# Designing a minibinder for a DUF402 protein

The target is a DUF402 domain-containing protein from Micromonosporaceae, possibly just one domain of it. Its site combines aromatic side chains on strands with loops rich in acidic residues.

Target sequence: MDAVEFRPGDHLLVSCEPHRAEVVGADRFYVYVRWPWRRPDPESAFWWDGTRAFARDPEHRDLDQLWRLDPPPAELQEGDFCQVLIPPTEVVVTWAAHFDPPKDMGWLPRPTGALNVVPAFGEWHPDGEDEEESGEGLYLDDVEPLEIERLGQLP

Starting 76-residue minibinder: GKEVDVEELKKEQKRELRKLAKKYGLEEKEDRYYNIIAGQPKKKKLSEEEVKYIKQVFYFELWNLRKLFRRIFKPQ

In silico complex, binder last:
Amino acid sequence: MDAVEFRPGDHLLVSCEPHRAEVVGADRFYVYVRWPWRRPDPESAFWWDGTRAFARDPEHRDLDQLWRLDPPPAELQEGDFCQVLIPPTEVVVTWAAHFDPPKDMGWLPRPTGALNVVPAFGEWHPDGEDEEESGEGLYLDDVEPLEIERLGQLP
Amino acid sequence: GKEVDVEELKKEQKRELRKLAKKYGLEEKEDRYYNIIAGQPKKKKLSEEEVKYIKQVFYFELWNLRKLFRRIFKPQ
């Protein structure tokens, strides 16, 4: 799937089946999870260490965040295992980016693009400087096994 | 083509992250966040194509980090 196939305003249904992940750290504000689909390659993984951060306090969870942990981040400690998933969520694309991976880099798969999406429903309302910095960024390659269904285009 | 020293790329990336961390008062956590979004390279030299790609992915990861900070912390 290629980022050039998506435009701002596209209406999608996005999901990801639960996958097991390890909690590799925790502090007061965040739980740090080793991402199940990206393992650091000692030779070529220097830009992604395979860790994602999740807000520990549910009242600090972004309303536009699609990824969830089960059990919730507040219940997790370093060394625990959890599930990472995206429950089926209707979203609207706000922008798409194309990446140009060189053919001779040593590891695959590589992201070739990304989307930024926001939930289609709810009281989410970006404004001002933060308007273009809202939403969830999703890679468009086989890194995460996303299920993406086109539902149409919003006016 | 022209090769780029990885240490110069890392300096640039850390400079960009420092701007964001300073905006939210998180300078003391800068190295932790850098390791989350960038990691430690094993190569000393990169081609221009590799640098272009690494920058694209880095700025996307930095974009996601900025969104996380905005929701939890207040800018200074």

All structures and outcomes here are computed predictions, not laboratory measurements. Each round alters the parent sequence, meaning the best binder so far, and changes always refer to binder residues.

## Helix 3 and the loop after helix 2

Round 1 makes Y53A and Q56F. Binder Y53 lies against target F99 through P102, M105 and P111, while Q56 touches target F99 and hydrogen-bonds to the D100 backbone. The variant is predicted to bind more weakly. It has no reliable placement, plausibly because alanine cannot cover the loop as tyrosine does, though Q56F may contribute.

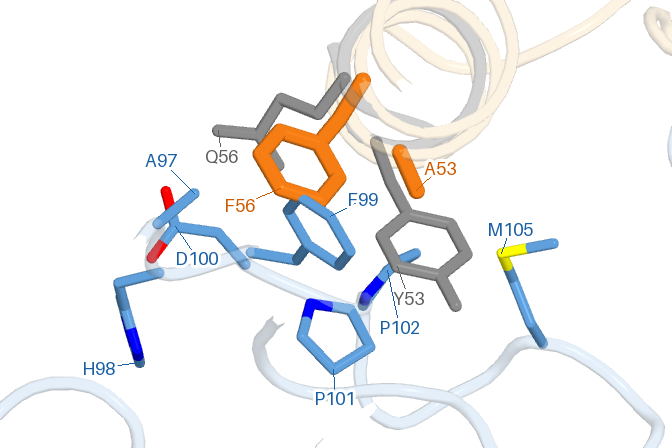
Y53A and Q56F overlaid on the parent's pose near target F99, D100 and P102, with old side chains gray, new ones orange and target residues blue. These views use one predicted model apiece and draw its polar contacts as dashes; the text follows the consensus of the predictions, so the two can differ.

Round 2 tries L68F and I72H. Both old residues touch target Y30, and the isoleucine also reaches A55 and H60. The result is a better predicted binder and becomes the parent sequence. Binder F68 adds target A53, while H72 hydrogen-bonds to target D62 and the H60 backbone. Either the added surface or the polar bonds could help.

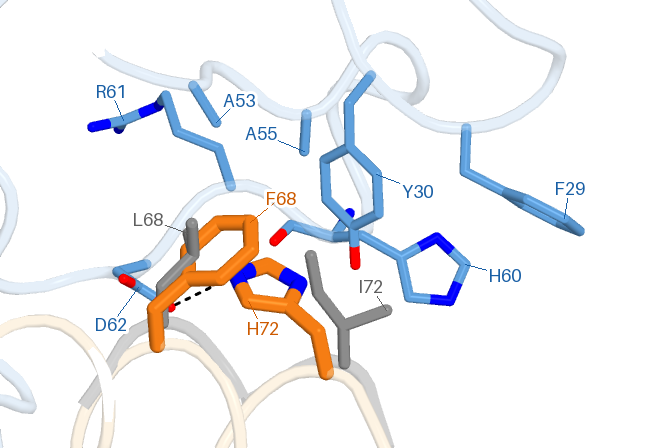
L68F and I72H near target Y30, A53, H60 and D62.

Round 3 pairs Q40E with F68L. Binder Q40 shares a backbone hydrogen bond with target W47, and F68 rests on target Y30 and A53. Predicted binding is weaker, with no dependable pose. Extra negative charge near an acidic surface may be responsible, but the changes are not separated.

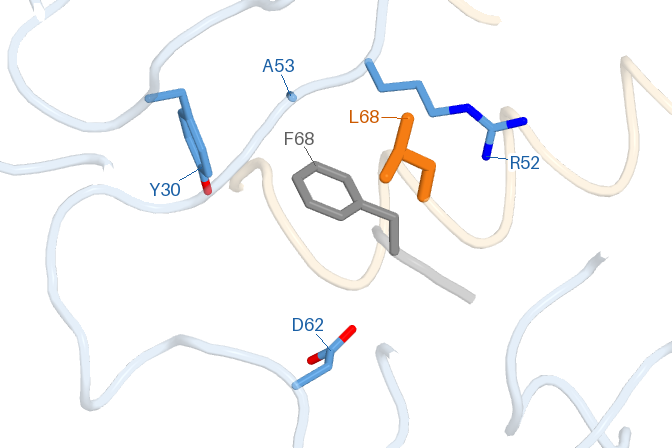
F68L beside target Y30 and A53.

Round 4 combines Q40E and K42P, at residues whose backbones bond to target W47 and A45, respectively. This is a poorer predicted binder. The glutamate only grazes target F46, and the proline touches A45 and W107. Both backbone bonds disappear, perhaps partly because proline has no amide hydrogen to donate.

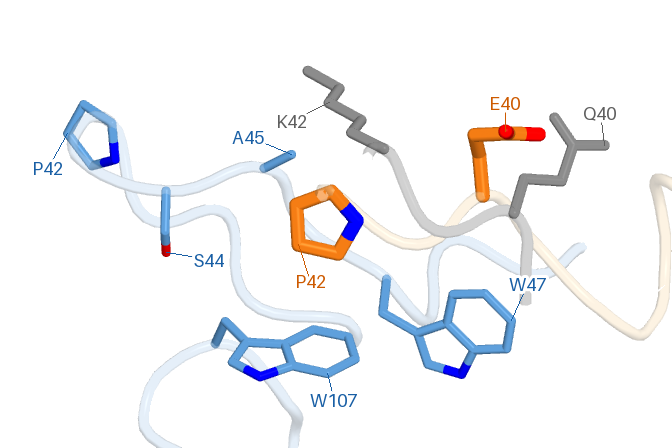
Q40E and K42P near target A45, W47 and W107.

Round 5 introduces Q40F and F60R. The glutamine bonds to the target W47 backbone, and the phenylalanine sits among target W95, F99, A114, G137 and Y139. The variant is expected to bind more weakly and cannot be placed with confidence. A charge in that aromatic patch is a likely cost.

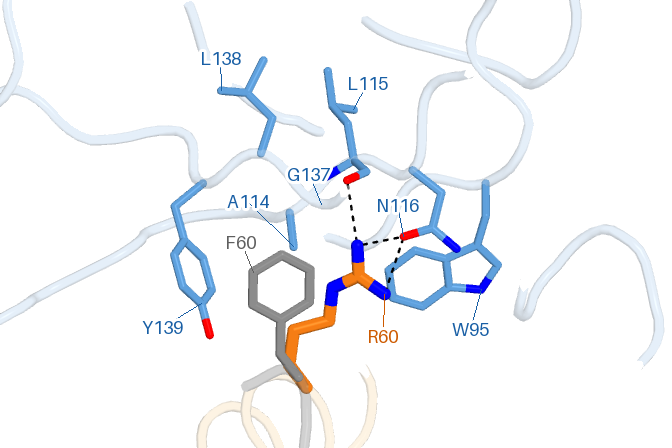
F60R among target W95, A114, G137 and Y139.

Round 6 makes Q56E and N64Q. Binder Q56 touches target F99 and hydrogen-bonds to D100, while N64 hardly reaches target G137. The design is predicted to bind much more tightly, and both changes carry forward. Binder E56 retains only the F99 contact, whereas Q64 hydrogen-bonds to the G137 backbone. Binder R71 also gains a bond to the target G135 backbone. Glutamine's extra reach is an appealing explanation, although Q56E may share the credit.

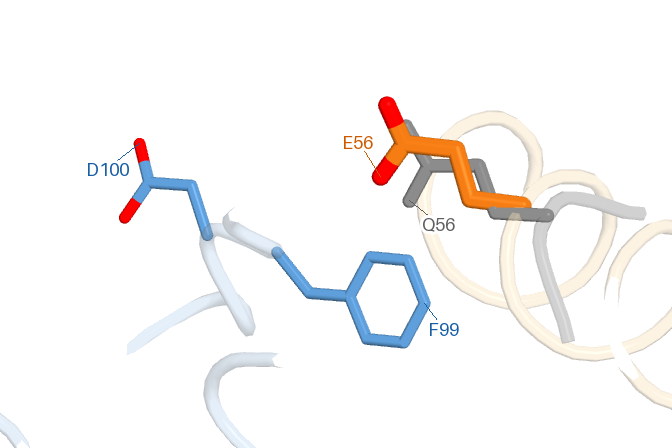
Q56E beside target F99 and D100.

Round 7 applies Q40E and K42P to the new parent sequence, where the glutamine touches target W47 and the lysine meets target P42 and the A45 backbone. Predicted binding is much weaker. The binder shifts, leaving its glutamate just brushing target D41 and E43 and its proline against target W107. The lost backbone bond and neighbouring like charges probably unsettle the loop.

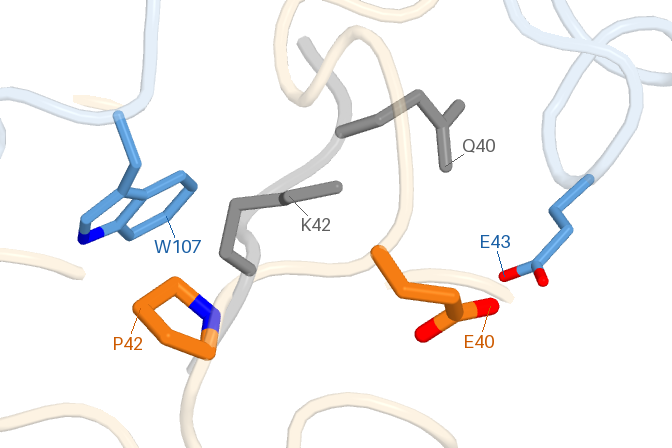
Q40E and K42P near target E43 and W107, with the old binder overlaid on the new pose.

## The patch around target Y30 and Y32

Round 8 tries Y33F and F68L. Binder Y33 has no consistent partner, and F68 touches target A53. This better predicted binder becomes the parent sequence. The new phenylalanine meets target Y30 and Y32, and the leucine fits against target Y30, A53 and F54. Nearby, binder K29 gains a salt bridge to target D27. Together the changes seem to form a snugger hydrophobic cluster.

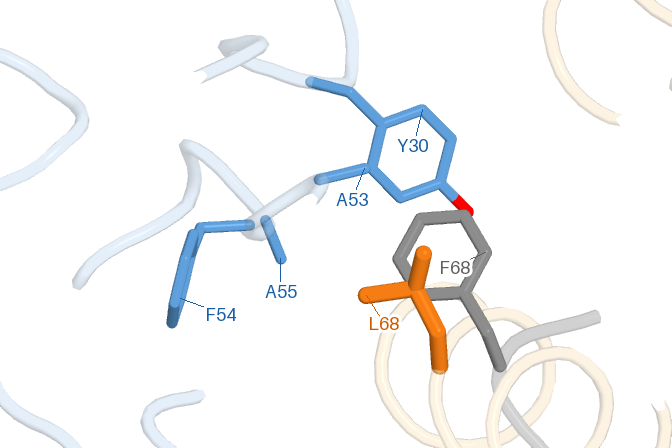
F68L beside target Y30, A53 and F54.

Round 9 combines N35Y and L68Q. The asparagine rests on target D49, and the leucine on target Y30, A53 and F54. The variant is a much poorer predicted binder, without a trustworthy pose. A polar amide probably suits that hydrophobic cluster badly, though the bulky tyrosine could also interfere.

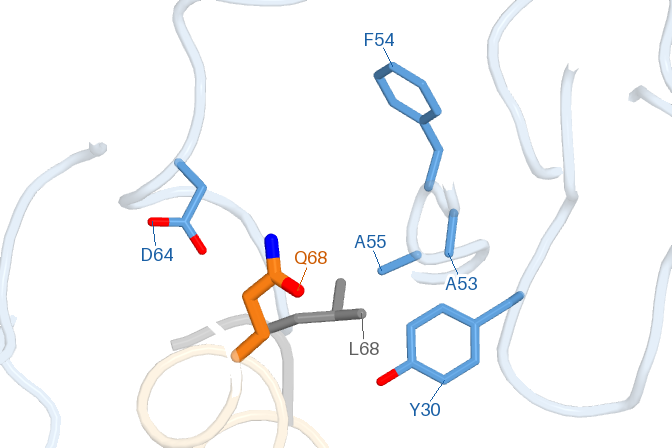
L68Q near target Y30, A53 and F54.

## The target's acidic edges

Round 10 makes E50K and W63E. Binder E50 touches target P102 close to the like-charged D104, and W63 contacts target W95, N116 and E132. Modelled binding is weaker. The lysine forms a salt bridge with D104, but the new glutamate gives up tryptophan's contacts and sits near acidic target E133. That loss appears to outweigh the new pairing.

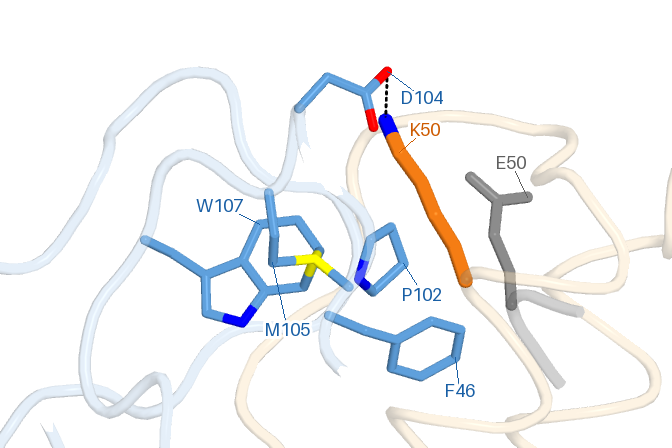
E50K near target P102, D104 and M105.

Round 11 introduces Q64Y and R70Q. Binder Q64 bonds to the target G137 backbone, and R70 forms salt bridges with target D130 and E133. The variant is predicted to bind much more weakly, and its placement is uncertain. Crowding by tyrosine, loss of the positive charge, or both could explain this.

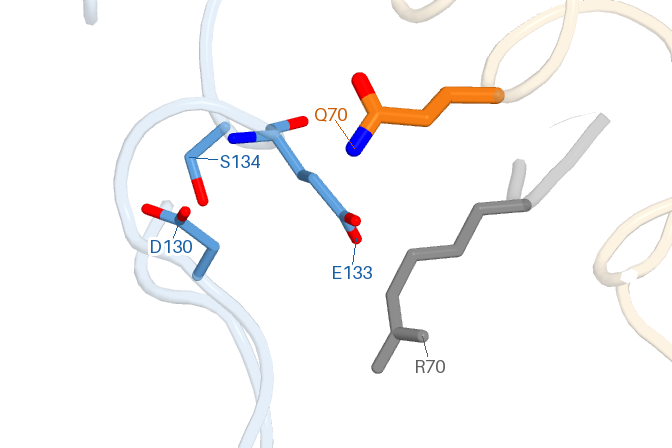
R70Q near target D130 and E133.

Round 12 pairs E50Y with V57L, at residues touching target P102 and F99, respectively. The outcome is a poorer predicted binder. Yet the tyrosine adds target M105, W107 and a hydrogen bond to D104, while the leucine adds W48 and Y139. These contacts do not explain the decline.

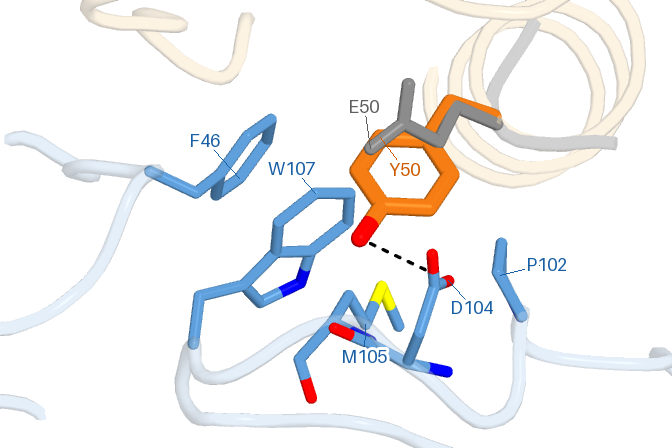
E50Y among target P102, D104, M105 and W107.

## The target's aromatic surfaces and flanking loops

Round 13 tries G39L and H72V. The glycine grazes target W47, and the histidine now lies against target F29 and Y30. Predicted binding is about the same, so the parent sequence stays. The leucine reaches target W48, and the valine keeps both aromatic partners and adds A55, suggesting some tolerance at these positions.

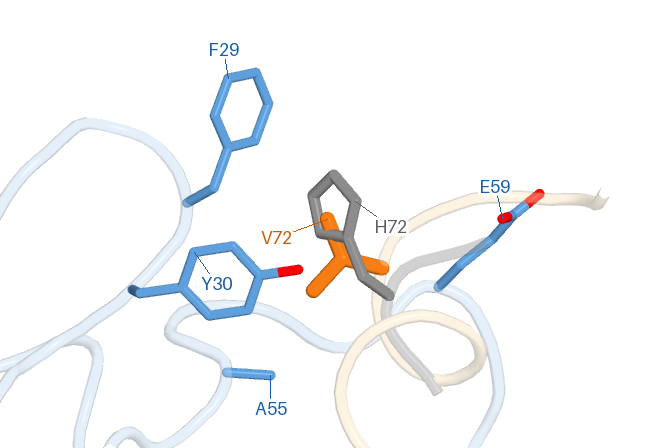
H72V beside target F29, Y30 and A55.

Round 14 makes I36L and F60V. Binder I36 touches target Y32 and T51, while F60 covers target W95, A114, G137 and Y139. The variant is expected to bind much more weakly, and no convincing pose emerges. Both replacements are hydrophobic, so size and shape probably matter; valine may be too short to span the patch.

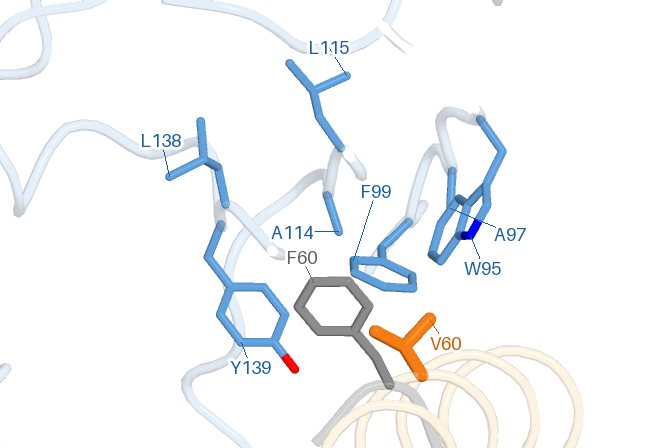
F60V among target W95, A114 and Y139.

Round 15 combines K42P and W63K. Binder K42 hydrogen-bonds to the backbones of target P42 and A45, and W63 lies against target W95, N116 and E132. This is a much poorer predicted binder. The proline holds no lasting contact and the new lysine only skims W95, so two attachment points seem to give way together.

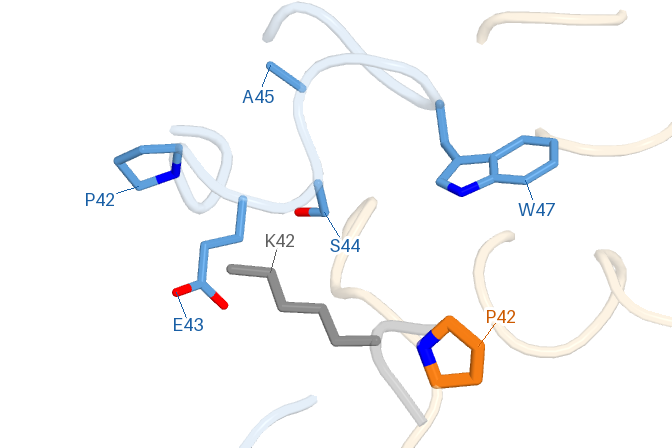
Binder K42P near target P42 and A45.

Round 16 alters the same residues, with the same starting contacts, through K42L and W63Y. Predicted binding is again much weaker. The leucine keeps the bond to target A45 but loses that to P42. The tyrosine retains target W95 and a bond to the E132 backbone, but exchanges N116 for E133. Binder E61 also loses its salt bridge to target R38. These modest losses may add up, though they hardly explain so large a drop.

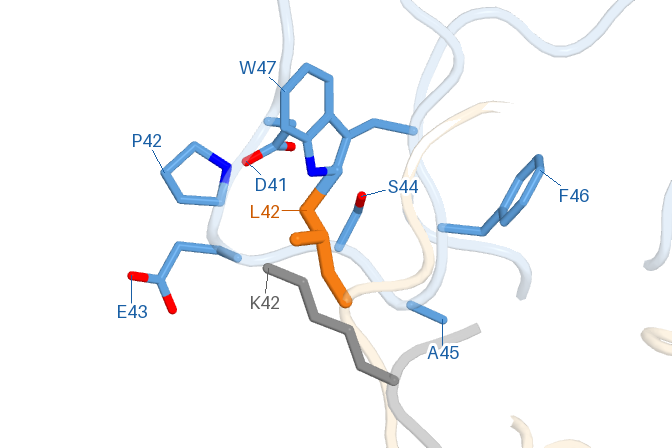
Binder K42L near target P42, A45 and F46.

Round 17 introduces F33L and R71K. Binder F33 rests on target Y30 and Y32, while R71 touches target D62, pairs with D64 and hydrogen-bonds to Q65. The variant is predicted to bind much more weakly. The leucine loses both aromatic partners, and the lysine keeps the salt bridge but misses Q65. Preserving hydrophobicity and charge is apparently not enough when reach shrinks.

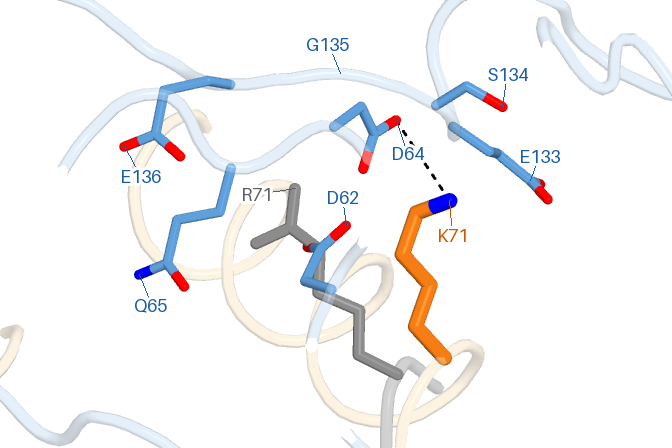
R71K beside target D62, D64 and Q65.

Round 18 tries K42R and E61Q. The lysine bonds to the backbones of target P42 and A45, and the glutamate pairs with target R38 and hydrogen-bonds to Y139. A much poorer predicted binder results. The new arginine merely brushes target E43 through A45, while the glutamine keeps Y139 but cannot form the salt bridge. Either loss could matter.

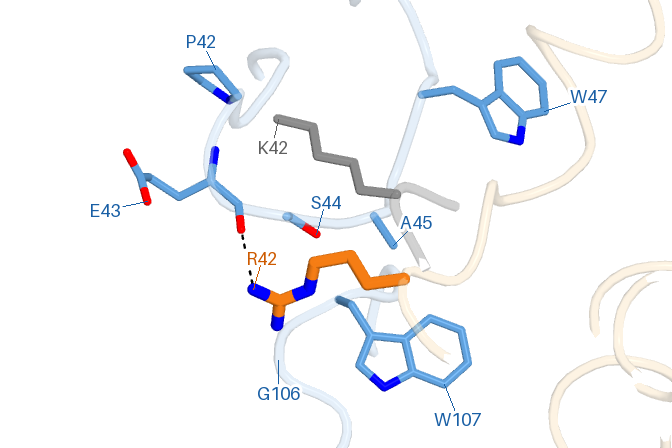
K42R near target E43, S44 and A45.

Round 19 makes Y53D and F60W. Binder Y53 spreads over target F99 through P102, M105 and W107, and F60 occupies the patch between target W95 and Y139. Modelled binding is much weaker, with no reliable pose. Aspartate probably suits the acidic, proline-rich loop poorly, and tryptophan may be too large for the patch.

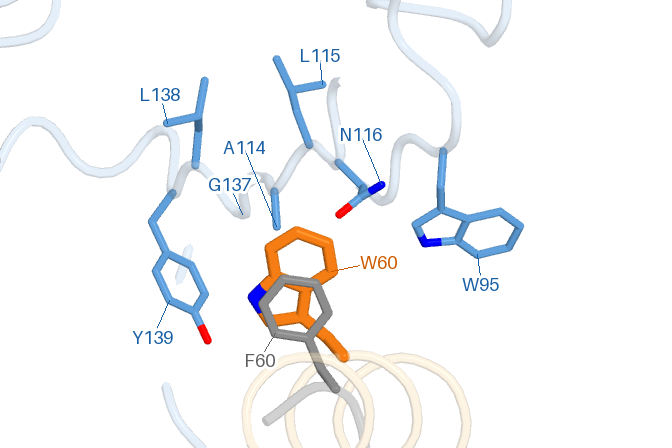
F60W among target W95, A114 and Y139.

## The whole interface

The best design comes from round 8 and is predicted to bind much more tightly than the start, with a confidently modelled interface. It carries Y33F, Q56E, N64Q and I72H, with position 68 back to leucine.

Final sequence: GKEVDVEELKKEQKRELRKLAKKYGLEEKEDRFYNIIAGQPKKKKLSEEEVKYIKEVFYFELWQLRKLFRRHFKPQ

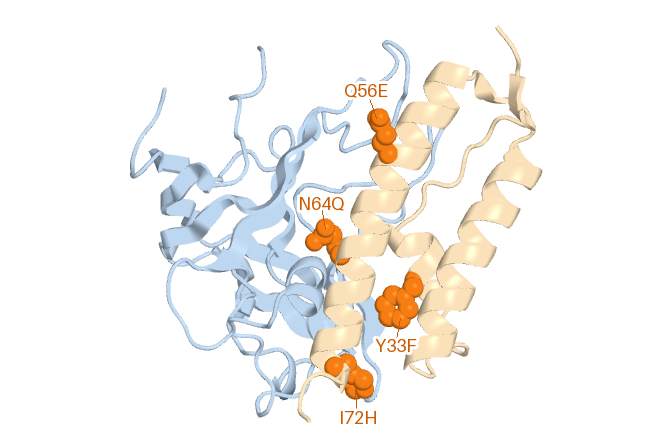
The final complex, with the target pale blue, the binder pale orange and side chains that differ from the start as orange spheres.

Because changes come in pairs, individual preferences are inferences. Along binder helix 3, the predictions favor well-fitted aromatics: Y53 on the target's proline-rich loop, F60 between target W95 and Y139, and W63 beside W95. They also favor hydrophobic binder F33, I36 and L68 around target Y30 and Y32.

The favored polar contacts join binder Q64 to the target G137 backbone, binder E61 to target R38, and binder R70 and R71 to the acidic edges. Binder E56 accompanies Q64, while Q40 and K42 hold the binder loop against the target backbone. Binder positions 39 and 72 appear more permissive.

The predictions disfavor glutamate at binder position 40, proline at 42, charged replacements for the helix 3 aromatics, and a polar side chain at 68. Even conservative swaps at the main contacts tend to fare poorly, and added contacts alone do not ensure tighter predicted binding.